# Fitting a minibinder to an Xcc1710-like domain

How do you grip a protein surface where oily and charged side chains sit side by side? The site on our target, an Xcc1710-like domain-containing protein from Pseudomonadota, mixes phenylalanine, proline, leucine and isoleucine with arginine and glutamate. Covering nonpolar groups is generally favorable, but taking water away from a charge has a cost, and a binder has to balance the two.

The target sequence: MKLHQTPRPTIPLITGFGDGYLQIGERRVTRSVLIGPGVLREDWGRSALAQLTSDDFADIVAMQVQILLLGTGPNQQFPHPSLLRTLIAAGIGVEVMDTLAAARTYNILVAEGRAVAAALLLPDAAP

The starting design, a 67-residue minibinder: GKEEELEEVAEEYVRRGLTPEISERLRELLREVMRERLGDDDVEETFAAYIPTPRTFLAYVRWLRRQ

Predicted starting complex, target first:
């Protein structure tokens, strides 16, 4: 029996970390970003955890990942659980850690073949 | 005090898994500490969100104690 062969989605990898940015493939990303299978959203989210709303998480359910890694900036912070409600209801495991830790964990899980997304907050300088 | 006990039982959860007794004790302690640190917040929704991932739950407890 021959199964349908679907092209593997492009899975972005985090190739470097610097002062105020992440290197994702050939891109230098300086703003909060959502990444995962077939997804690189440089317009995702906000600069700080306190600014996030449930709408920021709405598209993640459609990504059909098993795990969301939430990188909360330079220090681990915890969102109010209501922000995670739709993810929990969809059976998506949520891991919360600082952004650098989330980025490193993301690469590890991708290398293991896990279906993982990362929502990585990057604080901006004062406006 | 209750904060120290909460962290200790959360560490036991990480090491040894979740039993009904550990789950009930964690919920009771979490309610008391959250009330003191955050005021009237939803303990059950918080518990449901973070208990499934042991290391995240412990990290939440440690974060809570710093609030």
């Amino acid at each position: 029996m021959k199964l349908h062969q679907t092209p593997r989605p492009t899975i972005p990898l985090i190739t470097g970390f610097g002062d105020g940015y992440l290197q994702i493939g050939e891109r230098r990303v300086t703003r909060s970003v959502l990444i995962g299978p077939g997804v690189l959203r440089e317009d995702w989210g906000r600069s700080a955890l306190a600014q996030l709303t449930s709408d920021d998480f709405a598209d993640i359910v459609a990504m059909q990942v098993q795990i969301l890694l939430l990188g909360t900036g330079p220090n681990q912070q915890f969102p109010h659980p209501s922000l995670l409600r739709t993810l929990i209801a969809a059976g998506i495991g949520v891991e919360v850690m600082d952004t650098l830790a989330a980025a490193r964990t993301y690469n590890i899980l991708v290398a293991e073949g896990r279906a993982v997304a990362a929502a990585l907050l990057l604080p901006d300088a004062a406006p | 005090g209750k904060e120290e006990e909460l962290e200790e039982v959360a560490e036991e959860y990480v090491r040894r898994g979740l039993t009904p007794e550990i789950s009930e004790r964690l919920r009771e302690l979490l309610r008391e500490v959250m009330r003191e640190r955050l005021g009237d917040d939803d303990v059950e929704e918080t518990f449901a969100a973070y208990i499934p991932t042991p290391r995240t739950f412990l990290a939440y407890v440690r974060w809570l104690r710093r609030q």

All structures and effects described here are computed predictions, not measurements, and real binding may differ.

In the starting model, the binder's third helix sets Asp41 against target His80, Glu45 against target Pro81, Ser82 and Arg85, and Tyr50 against target Phe78, Pro79 and Leu84. Binder Thr53 and Thr56 meet a target strand around Glu95. From the binder's fourth helix, Ala59, Tyr60 and Trp63 gather around target Phe78.

Each step mutates the best design so far, the incumbent, and is judged against it.

## Step 1: Glutamate 45 to leucine

Q: Binder Glu45 lies against target Pro81 and Ser82 and forms a salt bridge with Arg85. Does leucine here improve complementarity?

A: Yes, predicted binding improves, and this variant becomes the incumbent. Leu45 gives up the salt bridge but packs against all three residues and reaches target Ile88. Nonpolar contact, probably including the hydrocarbon stem of the arginine, seems worth more here than the charge pair.

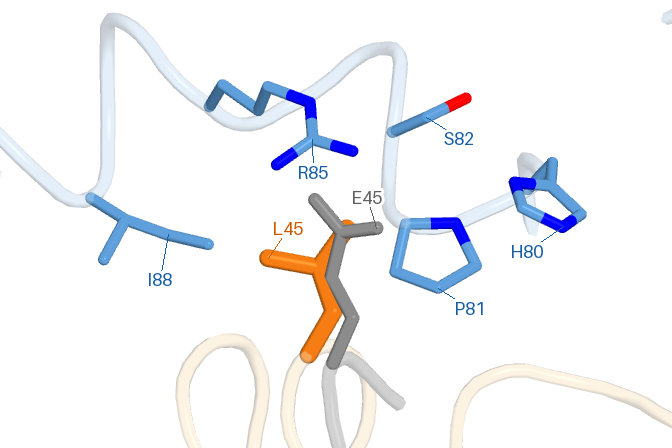
Glutamate 45 to leucine, with the old side chain in gray, the new one in orange, and target His80, Pro81, Ser82, Arg85 and Ile88 in blue. The close-ups each come from a single predicted structure, whose polar contacts are dashed; the text counts only contacts that most of the models share.

## Step 2: Alanine 48 to asparagine, tyrosine 60 to tryptophan

Q: Binder Ala48, on the third helix, grazes target Ile88, while binder Tyr60 rests on target Phe78. What is the impact of asparagine at 48 with tryptophan at 60?

A: Predicted binding strength decreases sharply, so the incumbent stays. The binder can no longer be placed reliably, leaving no new contacts to inspect. Both mutations add bulk, but this step cannot separate their effects.

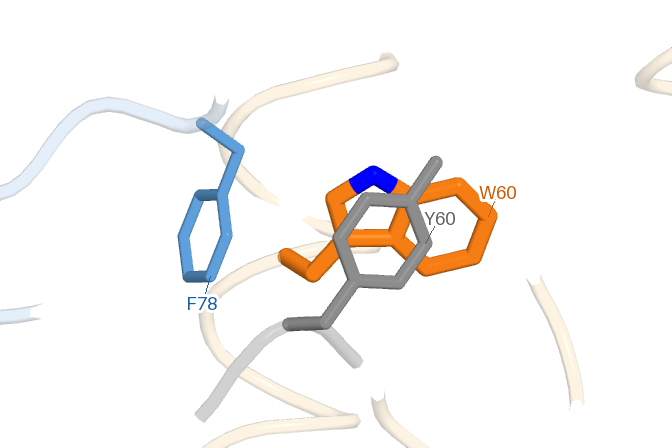
Tyrosine 60 to tryptophan, beside target Phe78.

## Step 3: Leucine 45 to phenylalanine

Q: Binder Leu45 touches target Pro81, Ser82, Arg85 and Ile88. Is binding gained or reduced with phenylalanine?

A: Reduced, in the prediction, and leucine stays. Phe45 keeps target Arg85 and Ile88 but loses Pro81 and Ser82, and binder Ala49 comes away from target Ile88. Both side chains are hydrophobic, so shape is the likely issue: a broad, rigid ring may not settle where a branched chain does.

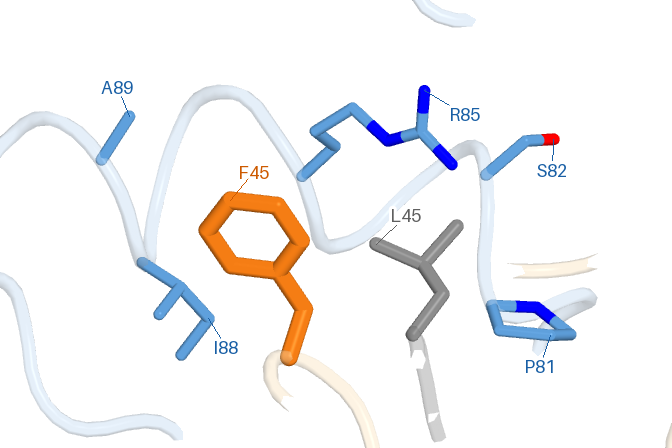
Leucine 45 to phenylalanine, with target Pro81, Ser82, Arg85, Ile88 and Ala89.

## Step 4: Aspartate 42 to valine, leucine 45 to serine

Q: Binder Asp42 only brushes target Pro81, while Leu45, a helical turn away, covers target Pro81, Ser82, Arg85 and Ile88. Is valine at 42 with serine at 45 a gain or a loss?

A: Seemingly a large loss of predicted binding, and the pair is dropped. No trustworthy arrangement of the complex emerges. Small, polar serine probably cannot replace leucine's packing, though valine, a poor helix former, may share the blame.

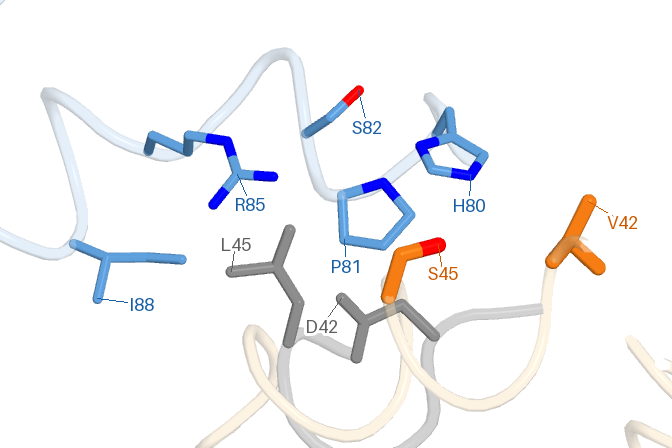
Leucine 45 to serine and aspartate 42 to valine, laid onto the earlier design's pose near target His80, Pro81, Ser82, Arg85 and Ile88.

## Step 5: Tyrosine 60 to tryptophan

Q: Binder Tyr60 leans on target Phe78. Hypothetically, would tryptophan alone make binding worse or better?

A: Worse, as modelled, so tyrosine stays. The binder's placement is uncertain, but the larger double ring may fit poorly beside Phe78. The loss is milder than in step 2, suggesting that asparagine 48 adds harm of its own in that pair.

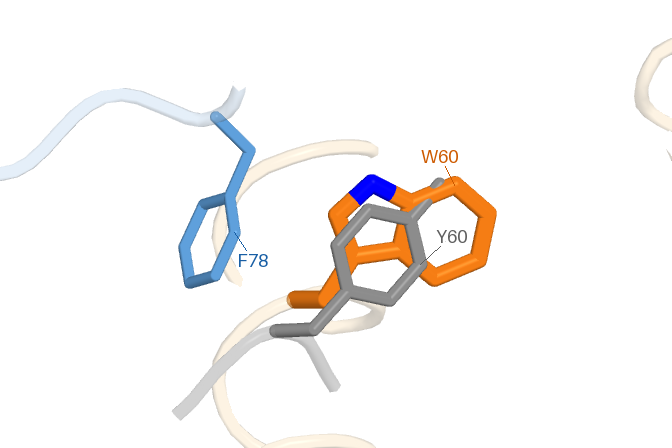
Tyrosine 60 to tryptophan, shown with target Phe78.

## Step 6: Tyrosine 60 to glycine

Q: Suppose glycine replaces binder Tyr60, removing the ring that meets target Phe78. What happens to binding?

A: Predicted binding decreases steeply, and the incumbent stands. The complex has no dependable geometry. Glycine leaves nothing to cover the phenylalanine and tends to loosen helices, and either effect could contribute.

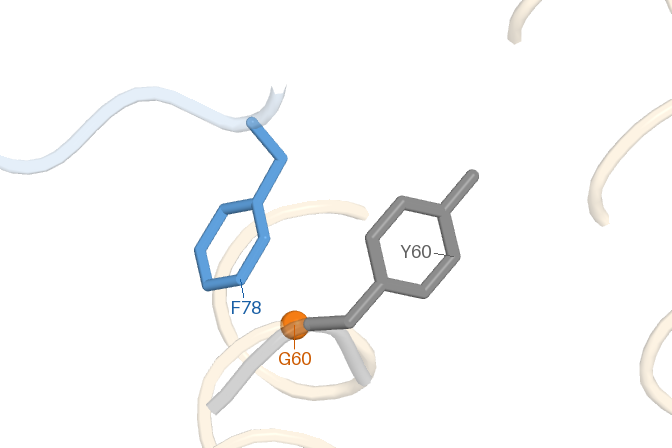
Tyrosine 60 to glycine, next to target Phe78.

## Step 7: Threonine 53 to isoleucine

Q: In the incumbent, binder loop residue Thr53 touches target Gly93 and hydrogen-bonds to the backbone of Val94. Does isoleucine improve the fit?

A: Yes, computed binding improves, and Ile53 joins Leu45 in the incumbent. It sheds the hydrogen bond and lies against target Gly93 and Glu95, while binder Arg55 gains a salt bridge to Glu95. Isoleucine branches like threonine but offers more nonpolar surface, which may seat the loop better along the target strand.

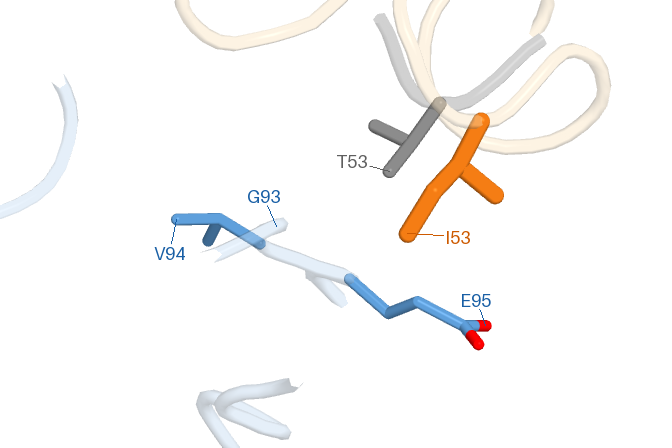
Threonine 53 to isoleucine, alongside target Gly93, Val94 and Glu95.

## Step 8: Aspartate 41 to glutamate

Q: Binder Asp41, on the third helix, has no persistent target contact in the incumbent. How does lengthening it to glutamate affect binding strength?

A: Predicted strength decreases, so aspartate remains. Glu41 carries the same charge and finds no lasting partner either. The contacts do not explain this loss.

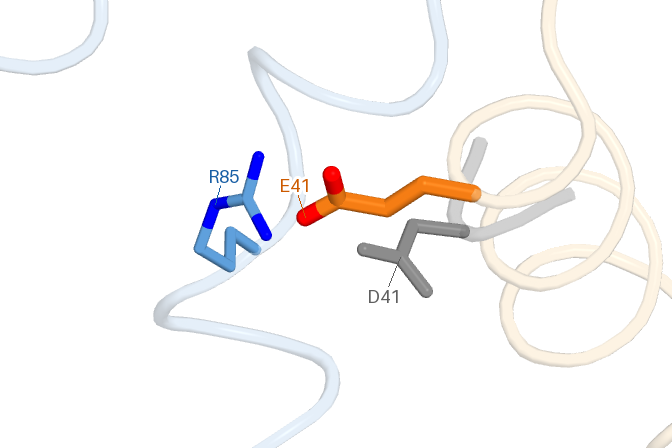
Aspartate 41 to glutamate, with target Arg85.

## Step 9: Tyrosine 60 to asparagine

Q: Binder Tyr60 still sits against target Phe78. Is binding gained or reduced with asparagine?

A: Greatly reduced, by prediction, and the mutation is discarded. The binder finds no convincing position on the target. A short, polar amide is presumably a poor substitute for an aromatic face against phenylalanine.

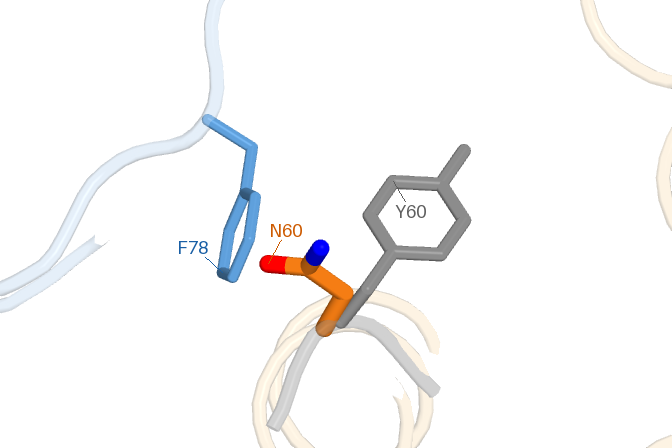
Tyrosine 60 to asparagine, overlaid on the earlier design's pose beside target Phe78.

## Step 10: Aspartate 42 to leucine

Q: Binder Asp42 makes no consistent contact with the target at this stage. Would leucine be a gain or a loss?

A: Seemingly a loss for modelled binding, and aspartate stays. Leu42 reaches target Ser82 and binder Leu38 meets target Pro81, but binder Thr56 loses its hydrogen bond to the backbone of target Val94. New packing at one end of the interface may come at the expense of the other.

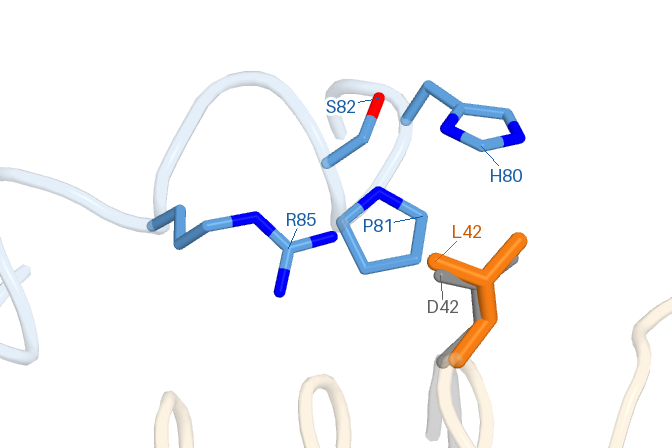
Aspartate 42 to leucine, near target His80, Pro81, Ser82 and Arg85.

## Step 11: Leucine 38 to tyrosine, threonine 46 to alanine

Q: Binder Leu38, in a loop, has no regular target partner, and Thr46, on the third helix, just skims target Pro81. Would tyrosine at 38 with alanine at 46 make binding worse or better?

A: Better, as predicted, and both enter the incumbent. Tyr38 lies against target His80 and Pro81, and Ala46 settles on Pro81. Binder Asp41 gains a salt bridge with target Arg85, and binder Tyr50 reaches target Val96.

In exchange, the binder loses the contact of Ile53 with target Gly93, the Arg55 salt bridge and the Thr56 hydrogen bond to target Val94. Perhaps alanine lets the helix approach the proline while tyrosine covers it, but neither mutation can be credited alone.

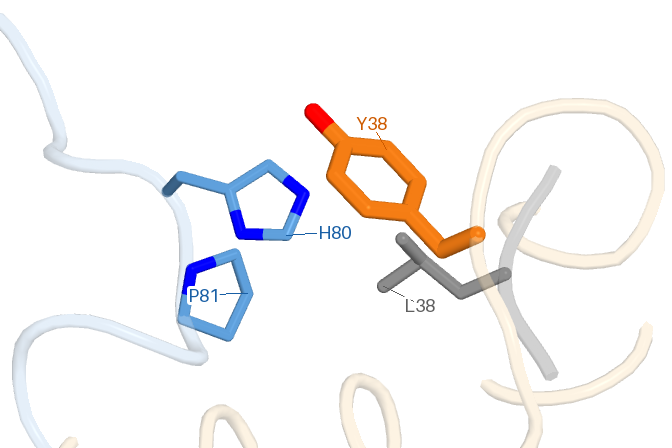
Leucine 38 to tyrosine, with target His80 and Pro81.

## Step 12: Isoleucine 51 to glycine

Q: Binder Ile51, on the third helix, has no sustained contact with the target. What happens to binding if it becomes glycine?

A: Expected binding drops sharply, so isoleucine stays. Gly51 also stays clear of the target, yet other contacts shift. Binder Asp42 moves from target Pro81 to His80, binder Tyr50 trades target Val96 for a hydrogen bond to the Pro79 backbone, and binder Ile53 leaves target Glu95. Ile51 probably supports the local fold that positions its neighbors.

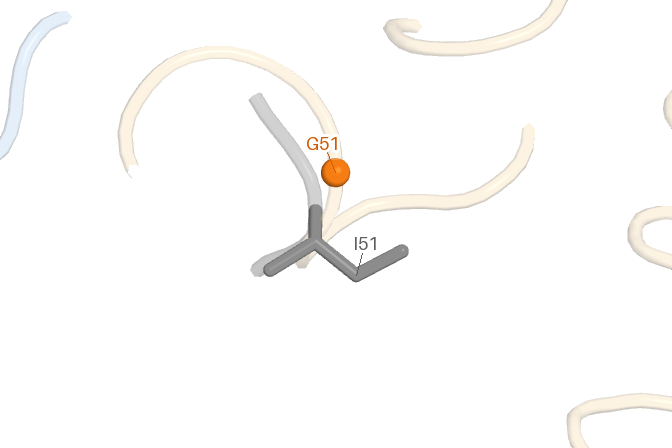
Isoleucine 51 to glycine, with no target residue close enough to draw.

## Step 13: Leucine 45 to alanine, tyrosine 60 to leucine

Q: Binder Leu45 now contacts target Pro81, Arg85 and Ile88, and binder Tyr60 contacts target Phe78. Do alanine at 45 and leucine at 60 improve complementarity?

A: No, predicted binding worsens greatly, and neither is kept. The docking is too uncertain to interpret. Both replacements are nonpolar but smaller, so they may leave gaps, though their separate costs are unknown.

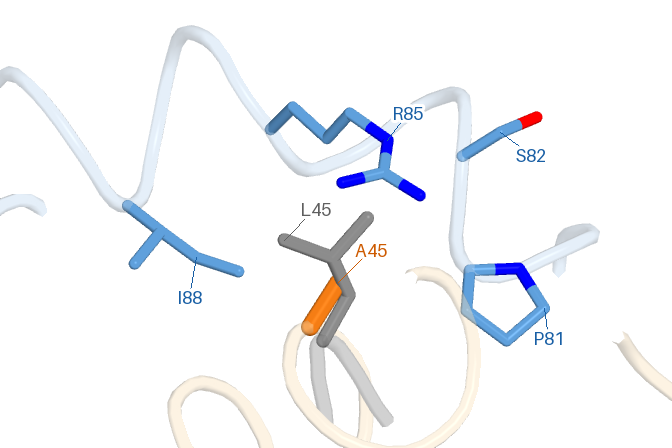
Leucine 45 to alanine, among target Pro81, Ser82, Arg85 and Ile88.

## Step 14: Alanine 46 to glutamine

Q: Binder Ala46 nestles against target Pro81. What is the impact of glutamine on binding strength?

A: Computed strength decreases by a wide margin, and alanine remains. Gln46 still touches Pro81, but binder Tyr38 loses target His80 and Pro81, and the bridge from binder Asp41 to target Arg85 breaks. New contacts from binder Leu45, Tyr50 and Ile53 to target Ser82, Pro79 and Gly93, respectively, do not compensate. The longer side chain likely wedges this end of the interface open.

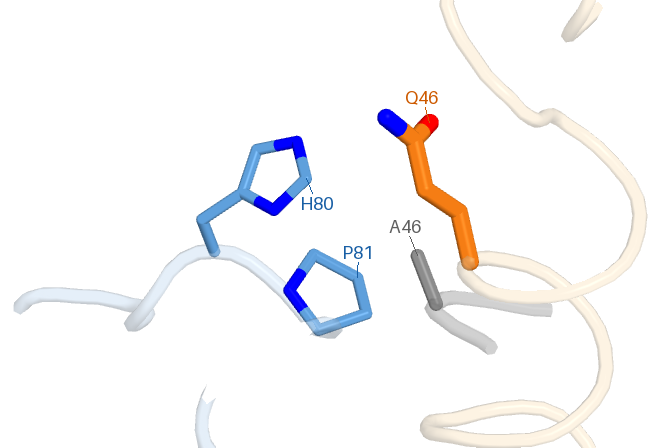
Alanine 46 to glutamine, beside target His80 and Pro81.

## Step 15: Leucine 45 to tyrosine, alanine 49 to valine

Q: Binder Leu45 spans target Pro81, Arg85 and Ile88, and binder Ala49, one turn along, also meets Ile88. Is binding gained or reduced with tyrosine at 45 and valine at 49?

A: Much reduced, according to the prediction, so the incumbent holds. No reliable bound structure results. Enlarging adjacent side chains may crowd target Ile88, which would agree with phenylalanine's showing at 45, but neither mutation is tested alone.

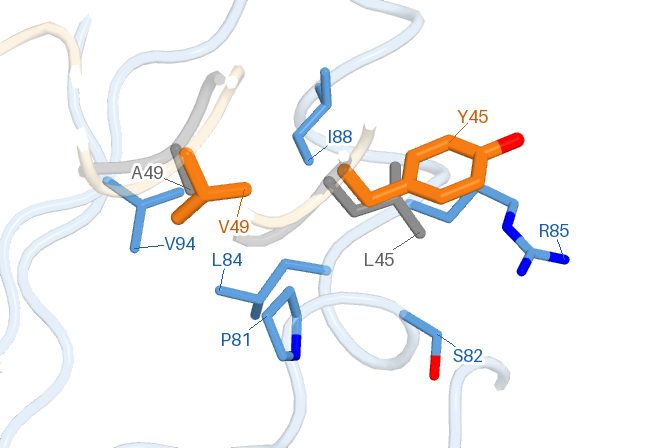
Leucine 45 to tyrosine and alanine 49 to valine, with target Pro81, Ser82, Leu84, Arg85, Ile88 and Val94.

## Step 16: Glutamate 11 to arginine

Q: Binder Glu11, on the first helix, does not steadily engage the target. Is reversing its charge with arginine a gain or a loss?

A: Seemingly a wash: predicted binding is about the same, and the incumbent is retained. Arg11 does not engage the target either, which probably explains the indifference. Binder Trp63 picks up packing against target Gln77, without evident benefit.

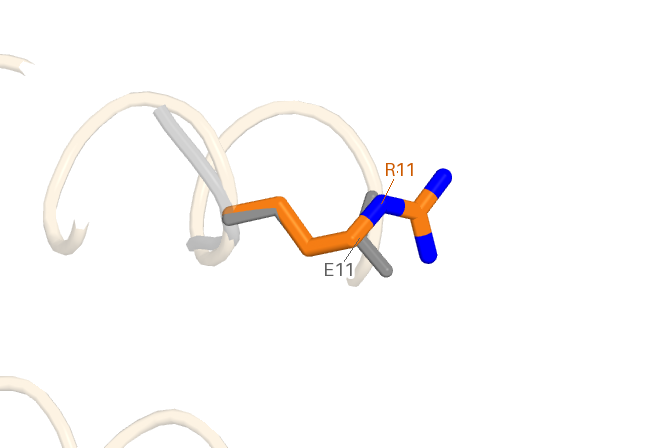
Glutamate 11 to arginine, with no target residue near enough to show.

## Step 17: Glycine 39 to serine

Q: Binder Gly39 sits in a loop and has no stable target contact. Would serine make binding worse or better?

A: Neither, to judge by the prediction, so glycine stays. Ser39 adds no lasting contact, and the loop apparently accommodates its small side chain.

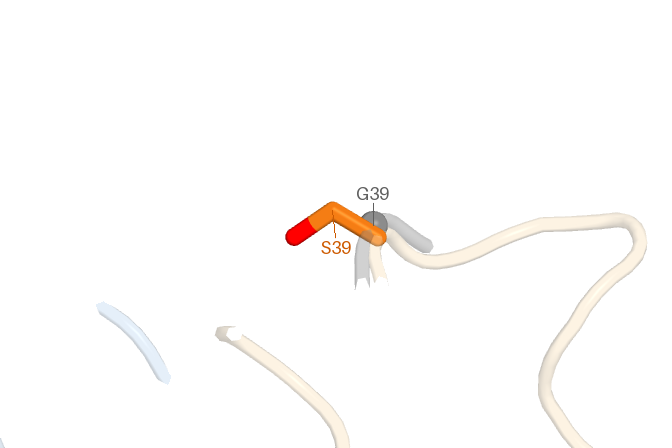
Glycine 39 to serine, with no target residue within drawing range.

## The resulting design

The best design is the incumbent from step 11: GKEEELEEVAEEYVRRGLTPEISERLRELLREVMRERYGDDDVELAFAAYIPIPRTFLAYVRWLRRQ

It carries leucine 38 to tyrosine, glutamate 45 to leucine, threonine 46 to alanine and threonine 53 to isoleucine. Its predicted binding is far better than the starting design's, and its interface is modelled with confidence.

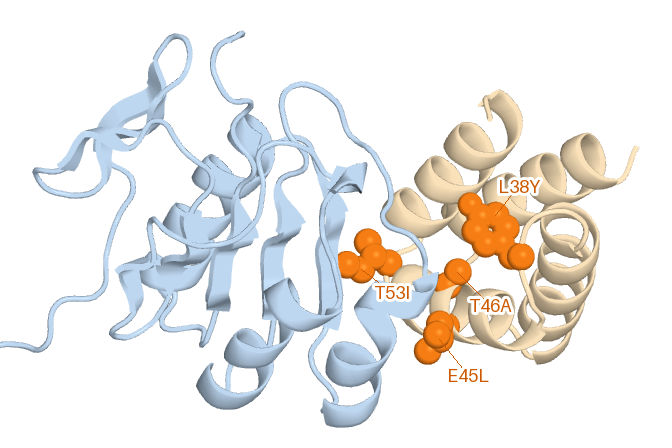
The whole final complex, with the target in pale blue, the binder in pale orange and the side chains that differ from the start as orange spheres.

## What this target wants from a binder

The predictions favor closely fitted cover over two nonpolar patches. The first centers on target Phe78, surrounded by binder Tyr50, Ala59, Tyr60 and Trp63. Tyr50 also reaches target Leu84 and Val96, and Trp63 hydrogen-bonds to target Gln77. Position 60 does best as tyrosine: tryptophan fares worse, and glycine and asparagine far worse.

The second runs along target Pro81, Arg85 and Ile88. Here the predictions favor leucine at binder position 45 over glutamate or phenylalanine, with small alanines at 46, 48 and 49. At the edges, they favor isoleucine at 53 against target Glu95 and, in combination with Ala46, tyrosine at 38 over target His80 and Pro81. Binder Asp41, which ends up paired with target Arg85, and Asp42, against target Pro81, outperform the replacements tried.

The things to avoid, on this evidence, are extra bulk on the binding face of the third helix, smaller side chains at the main packing positions, and glycine at 51, a position that matters to predicted binding even without a steady contact of its own.